Scientist: The target is a MerR family transcriptional regulator from Actinomycetota, possibly just one domain. The site is mostly helical, with adjoining loops, and the binder is an antibody Fv.

Target: MSSRRLGGTLEHQPQHLARPSSDQAVYGISVAAELLNVAPQTLRVYEARGLVEPSRTSGGTRRYSDDDLDRVRRIGELLAAGLNLAGVKLVLEMELETRRLRAELEEAHARLERERSSSTRSS

Starting binder: VH: QVQLVQSGAEVKKPGASVKVSCKASGYTFTHYIMNWMRQAPGQGLEWMGWIITSTGIATYADKFQGRVTFTLDTSISTAYMELSRLRSDDTAVYYCARSSPAGIQSPFDKWGQGTLVTVSS VL: DVVMTQSPLSLPVTLGQPASISCRSSQSLLALDGNYRLHWYLQKPGQSPQLLIYLASNRAWGVPDRFSGSGSGTDFTLKISRVEAEDVGVYYCMQNIQLPITFGQGTKLEIK

Colleague: Binder residues carry HC or LC for heavy or light chain, and unprefixed residues are the target's, all numbered sequentially along each chain. The structures and binding effects are computed, with no experimental test.

Scientist: HC G103 grazes V38, T42 and Y46, while LC L32 grazes V45 and R49. Is HC G103N + LC L32S bad news for binding?

Colleague: Yes, predicted binding is far worse, and no reliable pose emerges. The glycine's spot may lack room for a side chain, but either substitution could be responsible.

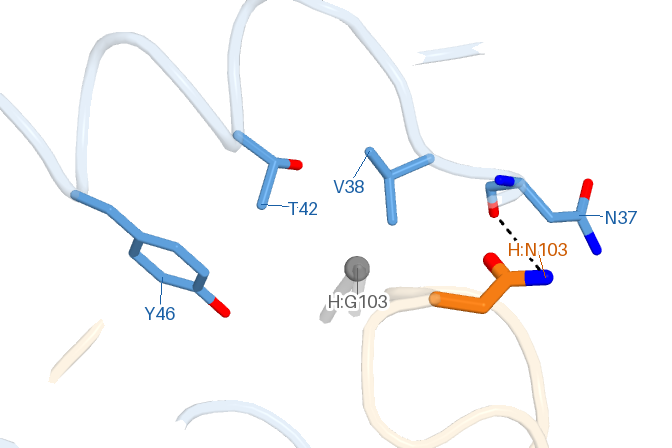
HC G103N is shown with the old residue in gray, the new in orange, and target N37, V38, T42 and Y46 in blue. In every panel, a dashed line is a polar contact in that particular model; the text goes by what most predictions agree on, which may be fewer bonds.

Scientist: HC I52, in CDR-H2, rests against E77. How would you describe the impact of HC I52A?

Colleague: Strongly negative, most likely. The model finds no convincing placement. Alanine is probably too short to replace isoleucine's packing against the glutamate.

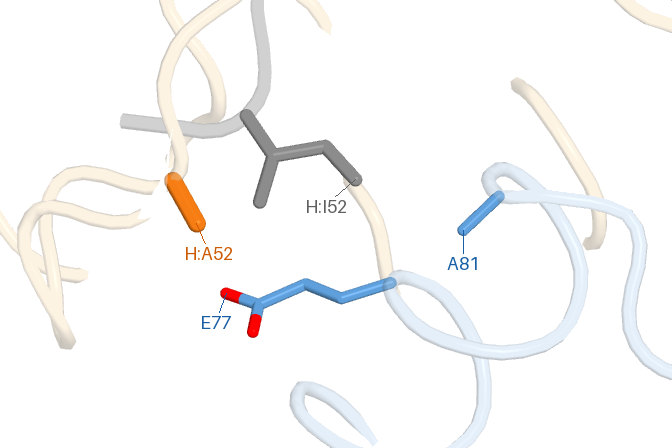
HC I52A is shown with target E77 and A81.

Scientist: LC R37, in CDR-L1, has no lasting target contact. Would the binder bind better or worse after LC R37K?

Colleague: Neither, it is predicted to be similar. Lysine also makes no lasting contact and keeps a long, positive side chain, which may explain that. The starting design remains the baseline.

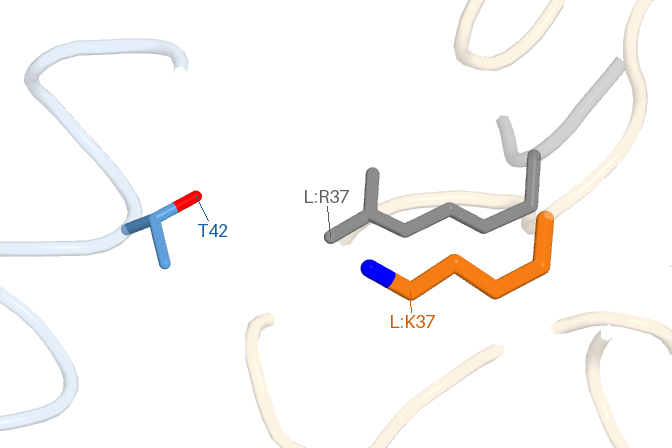
LC R37K is shown with target T42.

Scientist: HC I104, in CDR-H3, brushes T42 and Y46. Does HC I104R strengthen or weaken the complex?

Colleague: It weakens the modeled complex greatly, leaving no dependable pose. A long, charged side chain may be hard to accommodate where a compact hydrophobic one sits.

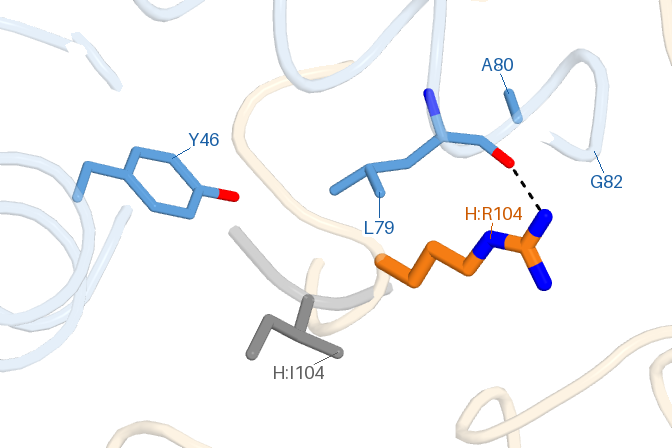
HC I104R is shown with target Y46, L79, A80 and G82.

Scientist: HC H31, in CDR-H1, lies against R73. What happens to affinity with HC H31D?

Colleague: Predicted affinity falls sharply, and the placement becomes uncertain. An acid beside arginine sounds attractive, but aspartate may lose the packing that the histidine ring supplies.

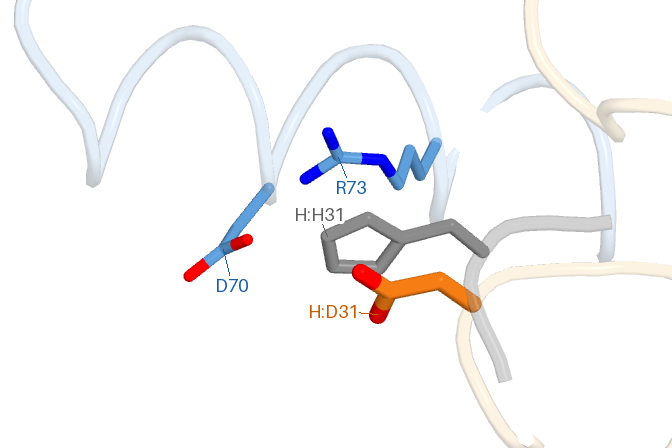
HC H31D is shown with target D70 and R73.

Scientist: In CDR-H3, HC S106 skims N37 and HC D109 hydrogen-bonds to it. Is HC S106Q + HC D109F bad news?

Colleague: Yes, expected binding is far worse, with no trustworthy pose. Phenylalanine cannot make aspartate's hydrogen bond, a plausible cause, though the larger glutamine could also contribute.

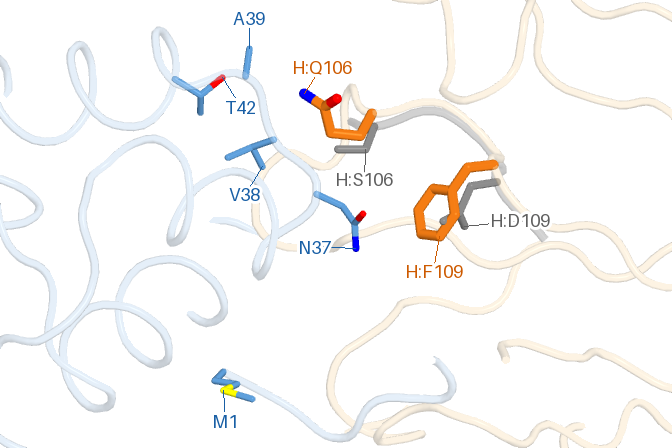
HC S106Q + HC D109F is shown with target residues including N37, V38, A39 and T42.

Scientist: HC I33, in CDR-H1, has no consistent contact, and LC L99, in CDR-L3, just reaches A80. What is the impact of HC I33L + LC L99P?

Colleague: Positive, the prediction says, so this variant becomes the baseline. The pose shifts, with HC L33 now brushing A80 and LC P99 making no steady contact. Such light contacts don't explain the gain, and neither substitution can take sole credit.

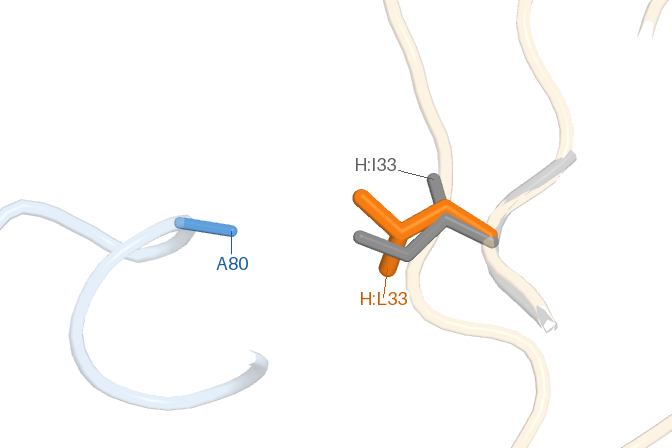
HC I33L is shown with target A80.

Scientist: In this baseline, HC P101 in CDR-H3 sits against G76 and E77, and LC L32 against V45. Is binding better or worse after HC P101D + LC L32W?

Colleague: Far worse, according to the model. In a different pose, HC D101 loses steady contact, while LC W32 lies along N37, V38, A39 and P40, with a backbone hydrogen bond to N37. Repulsion from E77 or tryptophan's bulk might displace the binder.

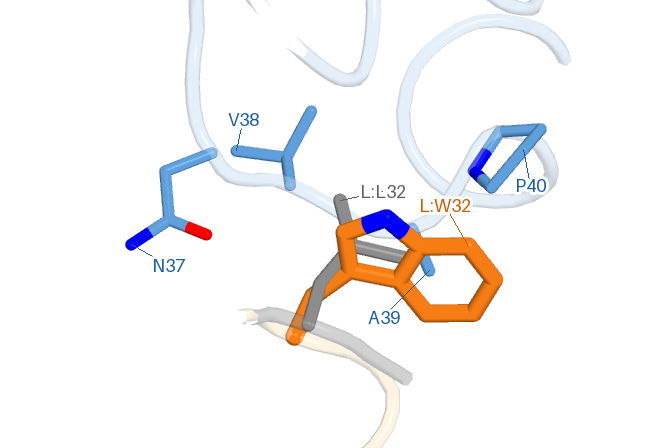
LC L32W is shown with target N37, V38, A39 and P40, with the old binder laid onto the new pose.

Scientist: HC W50, in CDR-H2, presses on A80. Does HC W50L strengthen or weaken the complex?

Colleague: It is predicted to weaken it. Leucine hardly reaches A80, and as the pose shifts, HC A102 loses V72, although LC L32 gains L85. The broad tryptophan ring probably fills this space better.

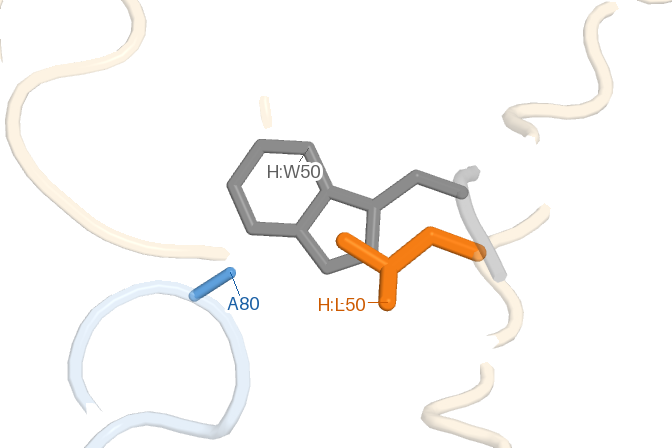
HC W50L is shown with target A80.

Scientist: HC P101 still meets G76 and E77 in the baseline. What happens to affinity with HC P101V?

Colleague: Predicted affinity rises, and the substitution is kept. Valine packs against R73 and E77. In the shifted pose, HC W50 hydrogen-bonds to the A80 backbone and HC I104 gains G76 and A80. Staying small and nonpolar without proline's constraint may let the loop settle better.

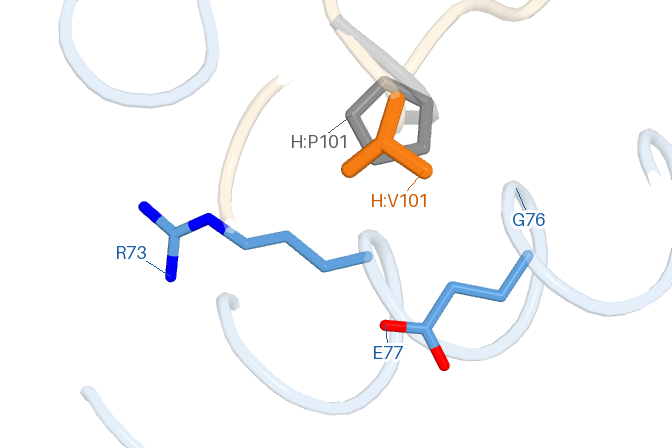
HC P101V is shown with target R73, G76 and E77.

Scientist: HC Y32, in CDR-H1, lightly touches N37. Is HC Y32R bad news for binding?

Colleague: Yes, computed binding is far worse. Arginine does hydrogen-bond to N37, so the contacts don't explain the loss. Perhaps the aromatic ring supports the surrounding loops.

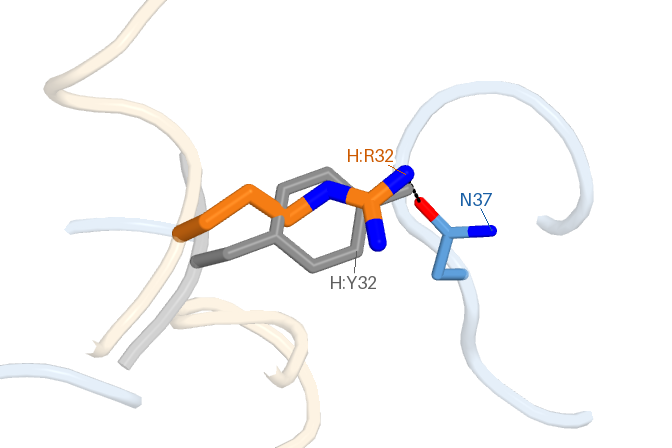
HC Y32R is shown with target N37.

Scientist: LC D33, in CDR-L1, leans on Q41. How would you describe the impact of LC D33H?

Colleague: Negative, most likely. The modeled pose shifts, histidine meets V45 and makes a backbone hydrogen bond to Q41, and HC Y32 gains packing on N37. Those gains leave the loss unexplained, though a small acid may suit this polar spot better.

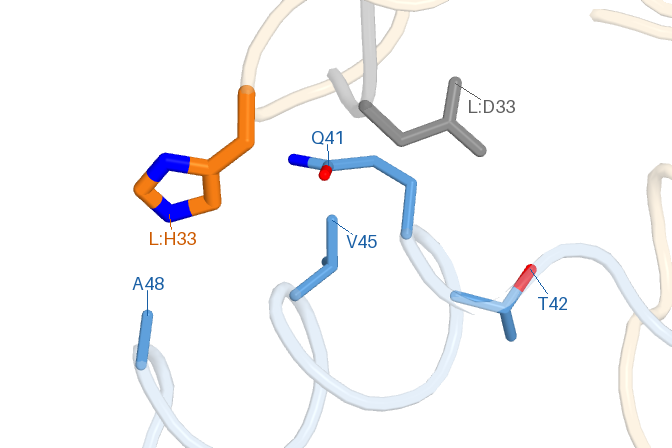
LC D33H is shown with target Q41, T42, V45 and A48.

Scientist: LC R37 still lacks a stable target contact. Would binding be better or worse after LC R37A?

Colleague: Better, by prediction, so it joins the baseline. Alanine has no stable contact either, but LC L32 gains packing against L85. Since lysine makes little difference, shedding length or positive charge may help CDR-L1 indirectly.

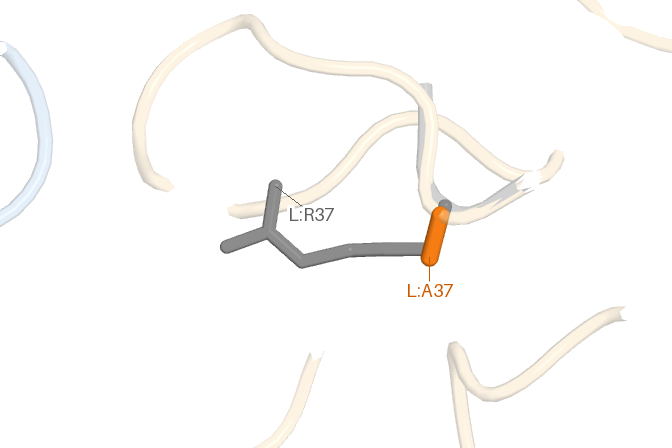
LC R37A is shown with the old binder laid onto the new pose and no target residue near enough to draw.

Scientist: LC Y54, in the framework, grazes R5. Does LC Y54F strengthen or weaken the complex?

Colleague: It does neither in the model, so the baseline stays. The faint contact disappears, suggesting that it and the hydroxyl contribute little.

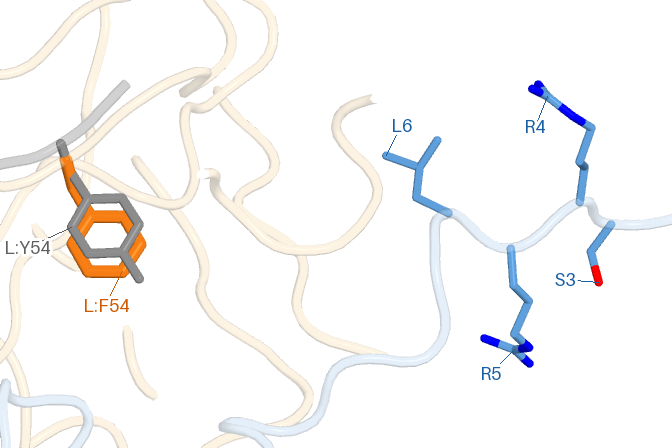
LC Y54F is shown with target S3, R4, R5 and L6.

Scientist: HC H31 still rests on R73. What happens to affinity with HC H31E?

Colleague: Predicted affinity falls, although glutamate keeps the packing and adds a salt bridge to R73. With both acids faring worse, the histidine ring may fit better, or stripping water from a carboxylate may cost more than the pairing returns.

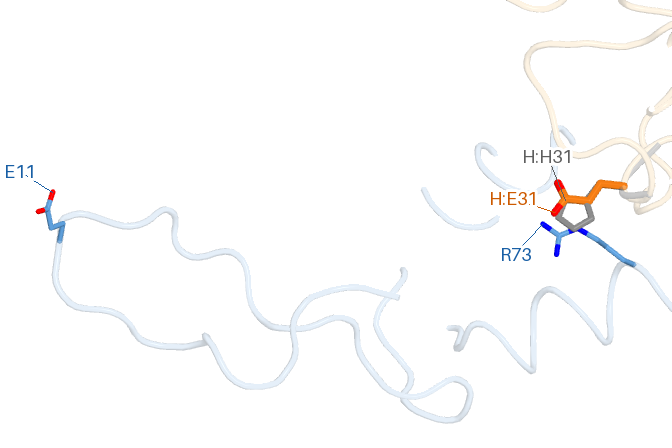
HC H31E is shown with target E11 and R73.

Scientist: Which variant ranks best overall?

Colleague: The one carrying HC I33L + HC P101V + LC R37A + LC L99P. It is predicted to bind far better than the start, with a confidently modeled interface.

Its sequence: VH: QVQLVQSGAEVKKPGASVKVSCKASGYTFTHYLMNWMRQAPGQGLEWMGWIITSTGIATYADKFQGRVTFTLDTSISTAYMELSRLRSDDTAVYYCARSSVAGIQSPFDKWGQGTLVTVSS VL: DVVMTQSPLSLPVTLGQPASISCRSSQSLLALDGNYALHWYLQKPGQSPQLLIYLASNRAWGVPDRFSGSGSGTDFTLKISRVEAEDVGVYYCMQNIQPPITFGQGTKLEIK

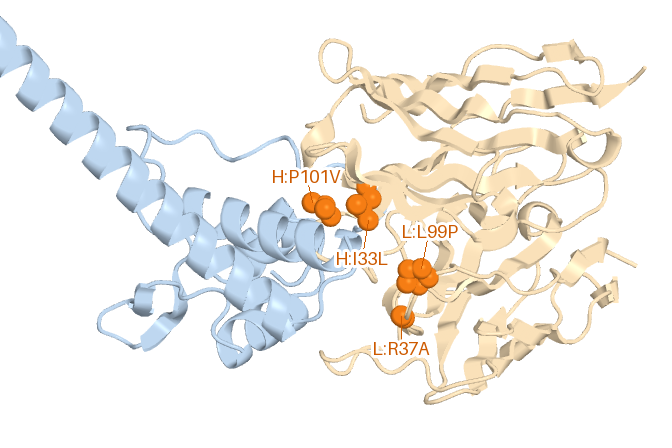
The whole final complex is shown with the target pale blue, the binder pale orange, and side chains that differ from the start as orange spheres.

Scientist: What does this target want from a binder?

Colleague: The predictions favor nonpolar packing along the helix from R73 to A81. That means compact hydrophobic side chains at HC V101, HC I52, HC I104 and HC L33, a large aromatic at HC W50 against A80, and the HC H31 ring against R73.

Hydrogen bonds surround that patch. HC Y32 and HC D109 engage N37, HC S54 engages E77, HC S100 the L36 backbone, the HC A102 backbone Y46, and LC D33 T42. Nearby, LC L32 packs against L85, and alanine is favored over a long, positive side chain at LC position 37.

The predictions argue against shrinking HC W50 or HC I52, acids at HC H31, arginine at HC Y32 or HC I104, and histidine at LC D33. An added hydrogen bond or salt bridge does not by itself make predicted binding stronger.